# Changing a minibinder against a DUF2007 domain-containing protein

The target is a DUF2007 domain-containing protein from Clostridia.

Target sequence: MFKKILSFFWGWETVCLTRSMEEYARIRGRLINNGVKTKIKVTNNSSNGIGSAMPISTNYEILVRKEEAHRANEIIHSRW

Starting binder: SREAIENLVDKAQGVGAAVGDYFAAGGPRSRRAIRALNQALDNVENALRGVDSRDVRRAFRRLRSARSIRSIIENALDFDILVEELAN

Structures and outcomes alike are computed, not measured, with each effect reflecting how a prediction rates the interface.

## Step 1: Leu77Phe

Leu77Phe, in the binder's fourth helix, is predicted to destabilize the complex. Leucine nestles against the target's Met21, Tyr24 and Tyr60, whereas the phenylalanine variant cannot be placed reliably. Both residues are hydrophobic, so the rigid ring's bulk or shape is the likely problem. The starting binder remains the parent sequence.

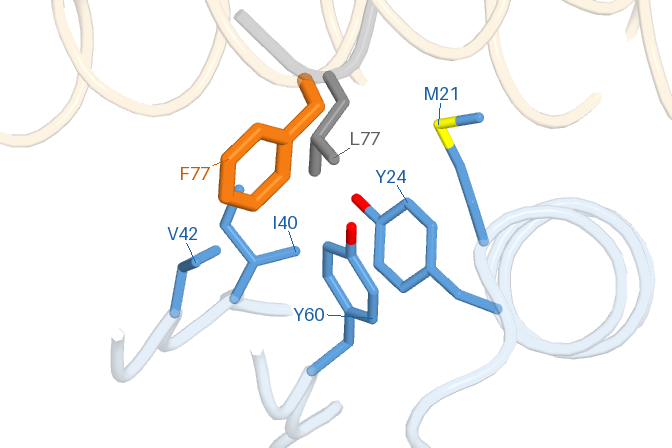
Leu77Phe overlaid on the earlier pose, with the old side chain gray, the new one orange, and target Met21, Tyr24, Ile40, Val42 and Tyr60 blue. Throughout, dashed lines are the polar contacts of just the one model drawn; the text goes by what most predictions agree on, which may be fewer bonds.

## Step 2: Arg70Val

Arg70Val, on the same helix, underperforms in silico. Arginine only grazes target Met21 and Glu22, yet with valine the binder's position becomes uncertain. Such light contacts explain little, though a longer-range attraction to that glutamate may be lost. Arginine stays.

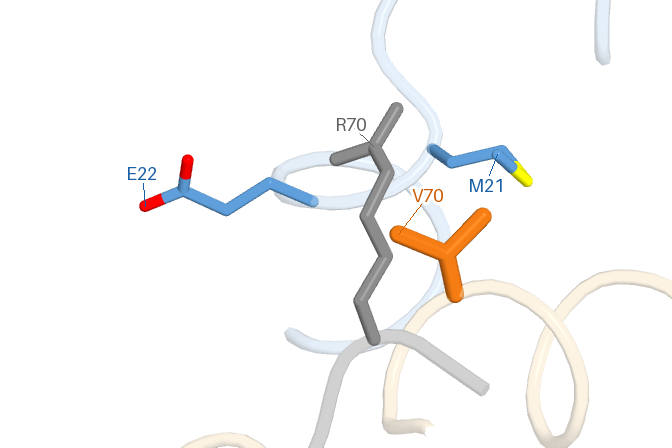
Arg70Val beside target Met21 and Glu22.

## Step 3: Glu84Lys

With Glu84Lys, late in helix 4, predicted affinity decreases sharply. Glutamate lies against target Lys39 and Ile40, and no dependable arrangement emerges with lysine. Bringing two positive charges together plausibly causes repulsion, and the change is dropped.

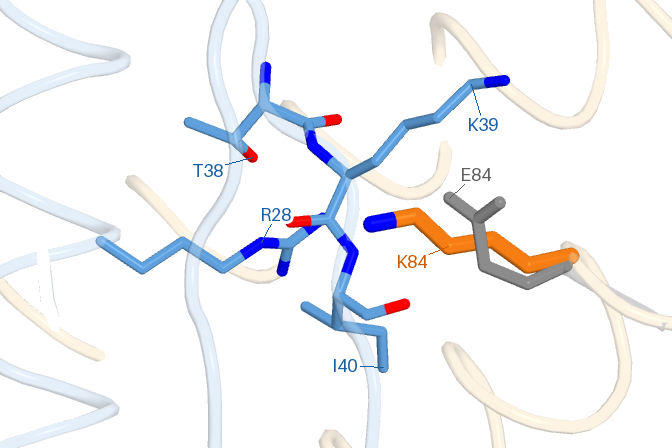
Glu84Lys overlaid on the earlier pose, near target Arg28, Thr38, Lys39 and Ile40.

## Step 4: Asp80Leu

Asp80Leu, also in helix 4, comes out far behind in the prediction. Aspartate forms a salt bridge with target Arg28, hydrogen-bonds to target Tyr24 and touches target Ile40. Leucine can make neither polar interaction, which probably explains why the variant has no convincing fit. Aspartate is kept.

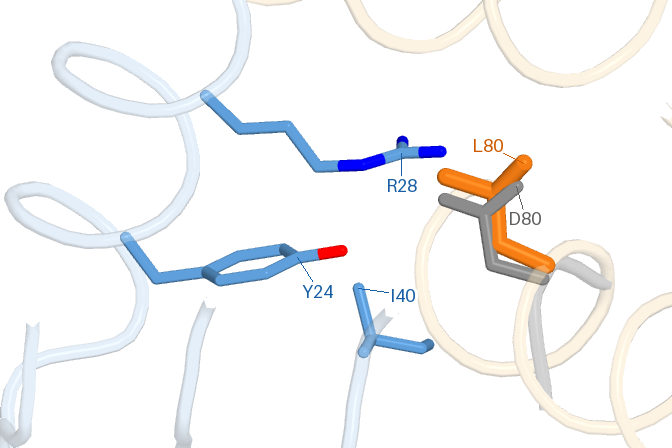
Asp80Leu overlaid on the earlier pose, with target Tyr24, Arg28 and Ile40.

## Step 5: Gln13Ile

Computed binding goes down steeply with Gln13Ile, in the binder's first helix. Glutamine rests on target Ile32 and hydrogen-bonds to the backbone of target Thr38. Isoleucine leaves the docking unresolved, perhaps because its side chain offers hydrophobic surface but cannot supply that bond. Glutamine remains.

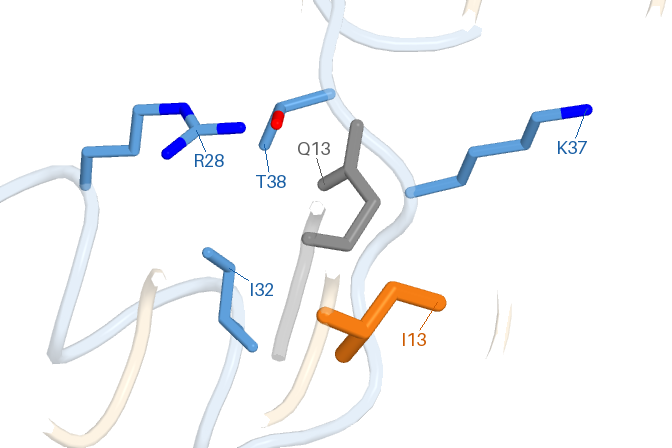
Gln13Ile among target Arg28, Ile32, Lys37 and Thr38.

## Step 6: Phe23Arg + Glu74Val

Together, Phe23Arg + Glu74Val are predicted to destabilize the complex severely. In the parent sequence, Phe23 on helix 1 leans on target Glu22 and Arg26, while Glu74 on helix 4 meets target Met21. The variant yields no trustworthy contacts. The new arginine might repel target Arg26, but this step cannot separate the two changes, and neither is kept.

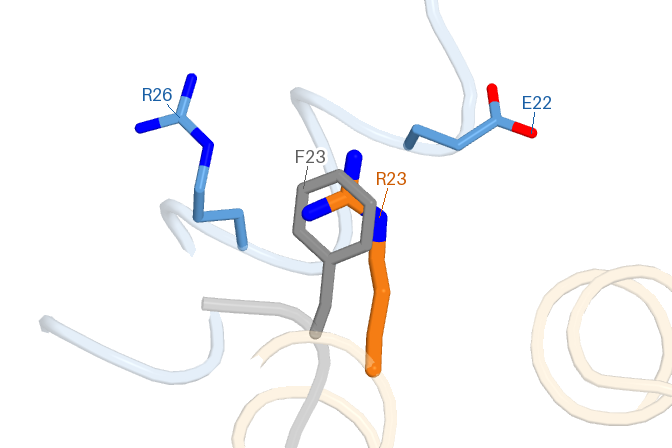
Phe23Arg beside target Glu22 and Arg26.

## Step 7: Ala17Ile

Ala17Ile, in helix 1, underperforms by a wide margin in silico. Alanine's methyl group sits against target Ile32, and with isoleucine the binder has no clear placement. A small residue in contact often marks a close approach between chains, so crowding is a reasonable inference. Alanine stays.

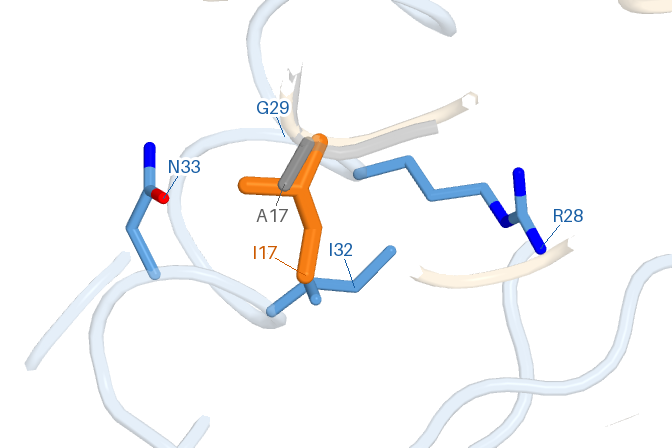
Ala17Ile overlaid on the earlier pose, facing target Arg28, Gly29, Ile32 and Asn33.

## Step 8: Asn88Trp

Asn88Trp, in the binder's terminal loop, leaves predicted affinity about the same. Asparagine just brushes target Lys39, whereas tryptophan lies against target Phe8. An aromatic contact at a potentially mobile chain end may be worth little, and the change is not adopted.

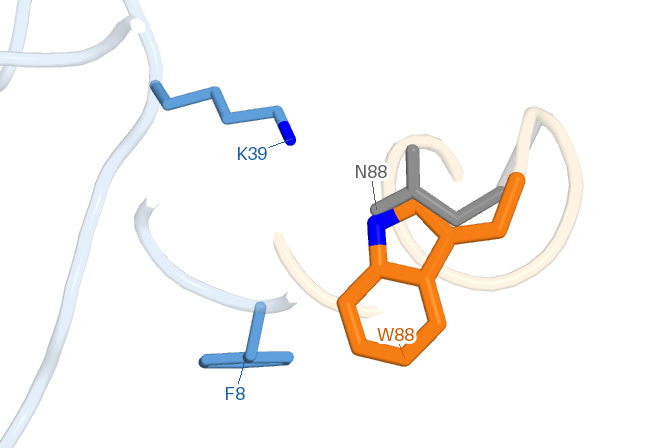
Asn88Trp near target Phe8 and Lys39, with the old binder overlaid on the new pose.

## Step 9: Glu84Gln

With Glu84Gln, predicted affinity increases greatly. Glutamine preserves the contacts with target Lys39 and Ile40 and adds a hydrogen bond to the latter's backbone. Binder Ile81 also gains contact with target Ile40.

Glutamine is close to glutamate in size, but its amide can donate as well as accept hydrogen bonds. Given the result with lysine, the benefit probably comes from this amide's fit to the target strand, beyond simply removing a negative charge. This variant becomes the parent sequence.

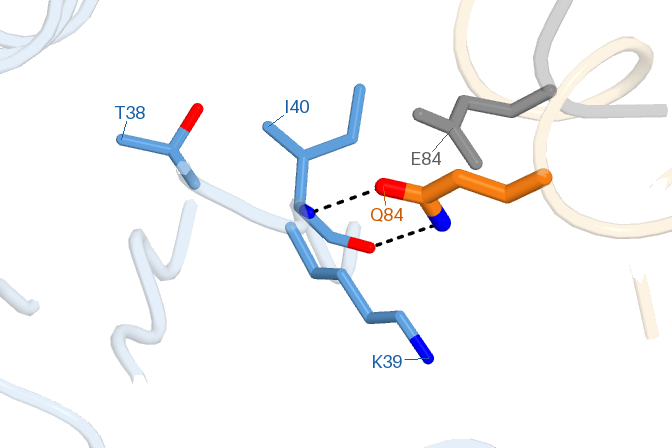
Glu84Gln alongside target Thr38, Lys39 and Ile40.

## Step 10: Leu77Ile

Leu77Ile comes out far ahead of the new parent sequence in the prediction. Isoleucine touches target Met21, Tyr24 and Tyr60 just as leucine does, so the partners alone do not explain the gain. Branching nearer the backbone may suit this patch better than the shapes of leucine or phenylalanine. The change is carried forward with Glu84Gln.

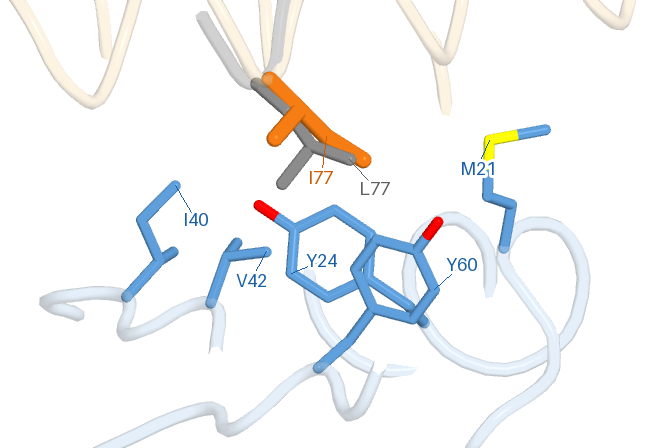
Leu77Ile among target Met21, Tyr24, Ile40, Val42 and Tyr60.

## Step 11: Phe23His

Computed binding holds roughly steady with Phe23His. In the current parent sequence, phenylalanine contacts only target Glu22, and histidine does likewise, while binder Asp80 loses its contact with target Ile40. The position appears to tolerate a more polar ring, but the change is set aside.

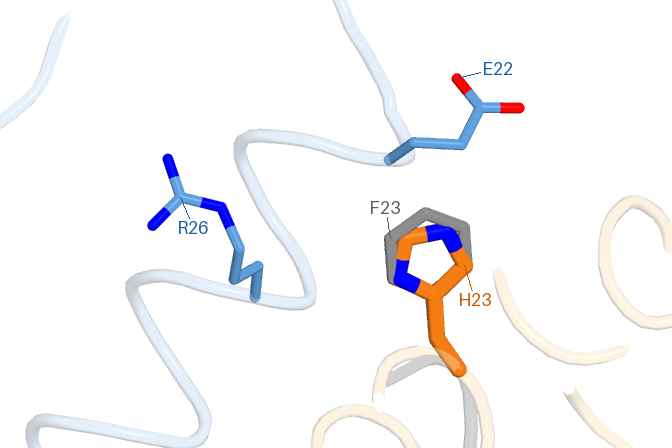
Phe23His next to target Glu22 and Arg26.

## Step 12: Phe23Val + Ile77Val

The pair Phe23Val + Ile77Val is predicted to stabilize the complex. Binder Val23 reaches target Arg26 as well as Glu22, while binder Val77 keeps target Tyr24 and Tyr60 but gives up Met21. Elsewhere, binder Ala24 now meets target Arg26, and binder Ile69 meets target Glu22, which loses a salt bridge to binder Arg70.

Smaller side chains may let both helices settle differently against the target, although neither change can be credited alone. Both enter the parent sequence.

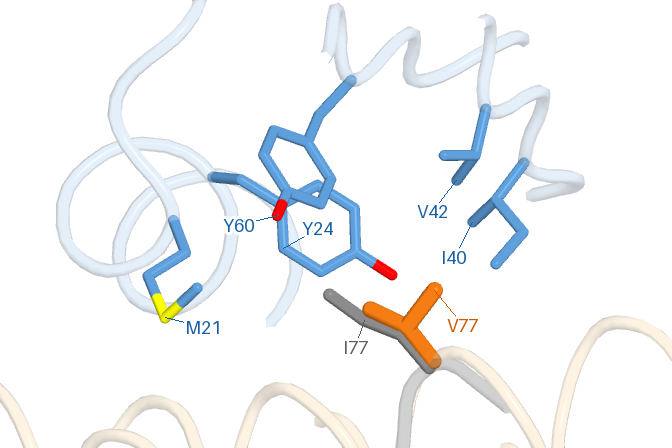
Ile77Val with target Met21, Tyr24, Ile40, Val42 and Tyr60.

## Step 13: Ala24Tyr + Ile73Trp

Ala24Tyr + Ile73Trp sends computed binding far down. Binder Ala24 touches target Arg26, and binder Ile73, in helix 4, fits against target Met21, Glu22, Tyr24 and Ala25. With the two large rings, the complex is no longer well defined. Either or both could overfill a snug space, and the pair is discarded.

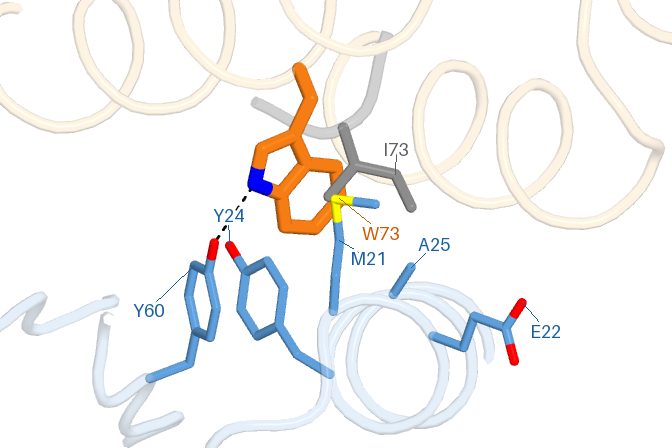
Ile73Trp amid target Met21, Glu22, Tyr24, Ala25 and Tyr60.

## Step 14: Glu74Ile

Glu74Ile comes out about level in the prediction. Both side chains contact target Met21, so extra hydrophobicity seems to add little, and glutamate stays. This tolerance hints that Phe23Arg is the costlier change in step 6, though that step uses valine here and a different parent sequence.

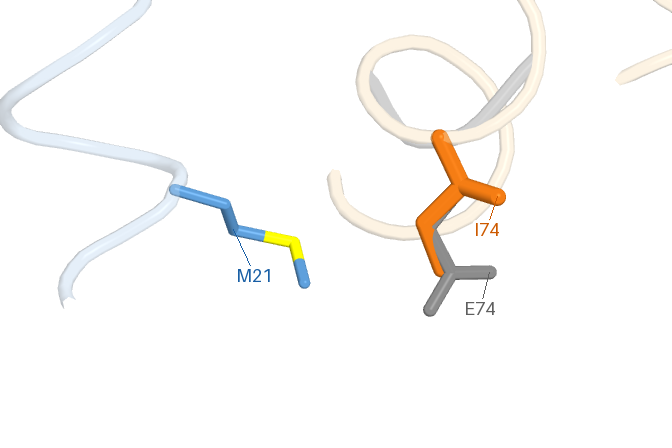
Glu74Ile beside target Met21.

## Step 15: Arg70Tyr + Gln84Arg

Predicted affinity decreases greatly with Arg70Tyr + Gln84Arg. Binder Arg70 rests on target Met21, while binder Gln84 contacts target Phe8 and Lys39 and bonds to the backbone of target Ile40. The variant cannot be positioned with confidence. Arginine at binder position 84 may disrupt that bond and repel target Lys39, echoing step 3, but the tyrosine could also contribute. Neither change is retained.

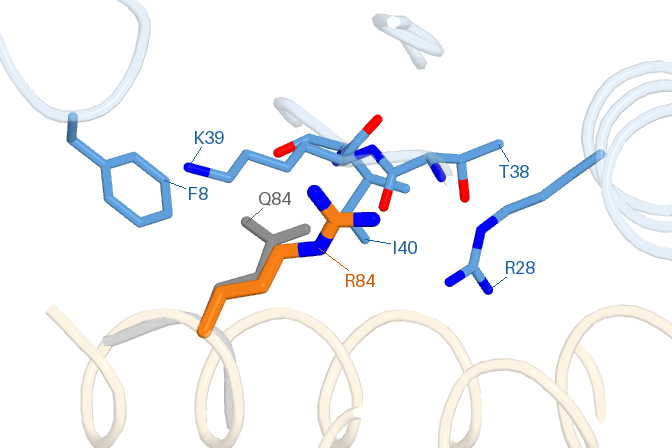
Gln84Arg overlaid on the earlier pose, with target Phe8, Arg28, Thr38, Lys39 and Ile40.

## Step 16: Val15Leu + Val77Ile

Val15Leu + Val77Ile performs much like the parent sequence in silico. Binder position 15, in helix 1, makes no consistent target contact with either residue. Isoleucine at position 77 keeps valine's partners, target Tyr24 and Tyr60, while binder Gln13 loses contact with target Ile32. Unless the changes offset each other, valine and isoleucine seem similarly suitable at position 77. The parent sequence stands.

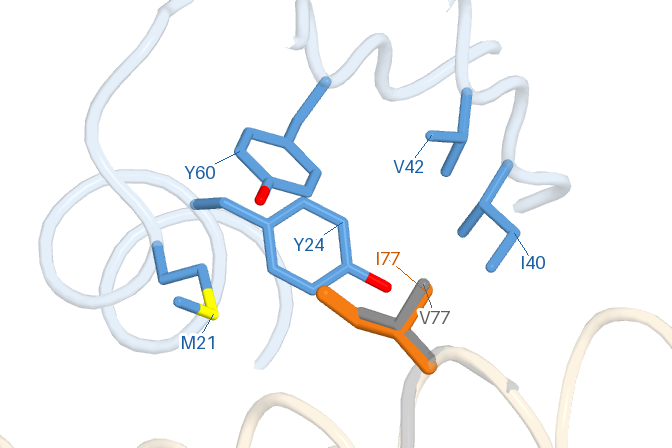
Val77Ile facing target Met21, Tyr24, Ile40, Val42 and Tyr60.

## Step 17: Asn88Phe

With Asn88Phe, computed binding is essentially unchanged. Asparagine already touches target Phe8 in this parent sequence, and phenylalanine does the same, while binder Asp10 loses its salt bridge to target Lys37. As with tryptophan, a terminal ring brings no clear benefit, so asparagine stays.

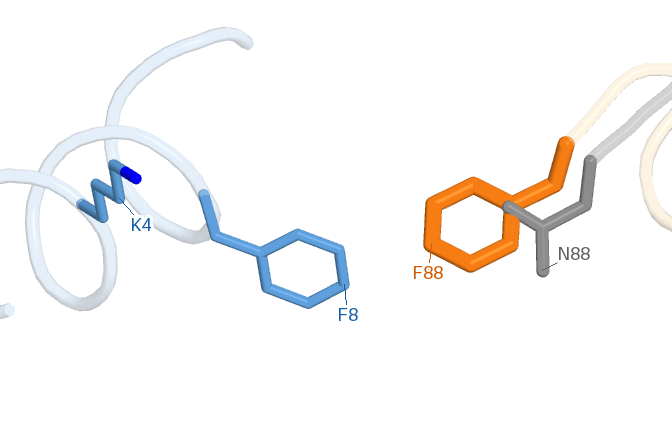
Asn88Phe near target Lys4 and Phe8.

## The resulting design: Phe23Val + Leu77Val + Glu84Gln

The best design overall comes from step 12. It far outperforms the starting binder in silico, and its interface is predicted with confidence.

Final binder: SREAIENLVDKAQGVGAAVGDYVAAGGPRSRRAIRALNQALDNVENALRGVDSRDVRRAFRRLRSARSIRSIIENAVDFDILVQELAN

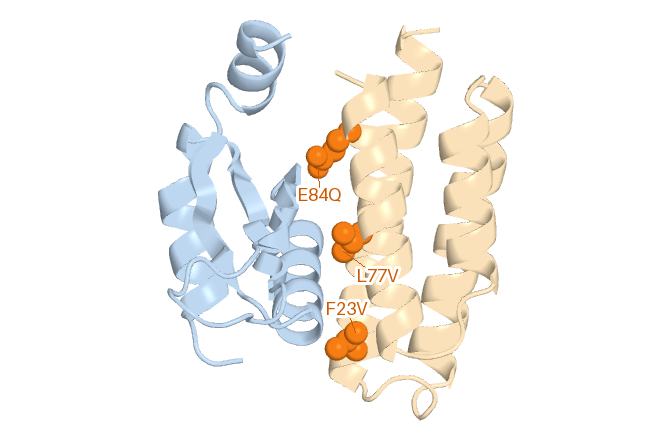
The whole final complex, with the target pale blue, the binder pale orange, and side chains that differ from the start as orange spheres.

## What this target wants from a binder

The predictions favor an interface carried by binder helices 1 and 4, with polar side chains matched to specific partners. Binder Gln84 and Gln13 hydrogen-bond to the target backbone at Ile40 and Thr38, respectively, and binder Asp80 pairs with target Arg28. Binder Asp10 and Asp21 also meet target Lys37 and Asn33, although no step tests their importance.

For packing, the predictions favor compact side chains on the binder: valine or isoleucine at position 77 against target Tyr24 and Tyr60, and alanine at 17 against target Ile32. Binder Val23, Ala24 and Ile73 fit this pattern, with support only from paired changes. Arginine is preferred over valine at binder position 70, while isoleucine at 74 and aromatic rings at 88 are tolerated without gain.

The binder changes to avoid, according to the predictions, are a positive charge at 84, hydrophobic replacements at 13 or 80, and added bulk at 17, at 77 beyond isoleucine, or at 24 and 73 together.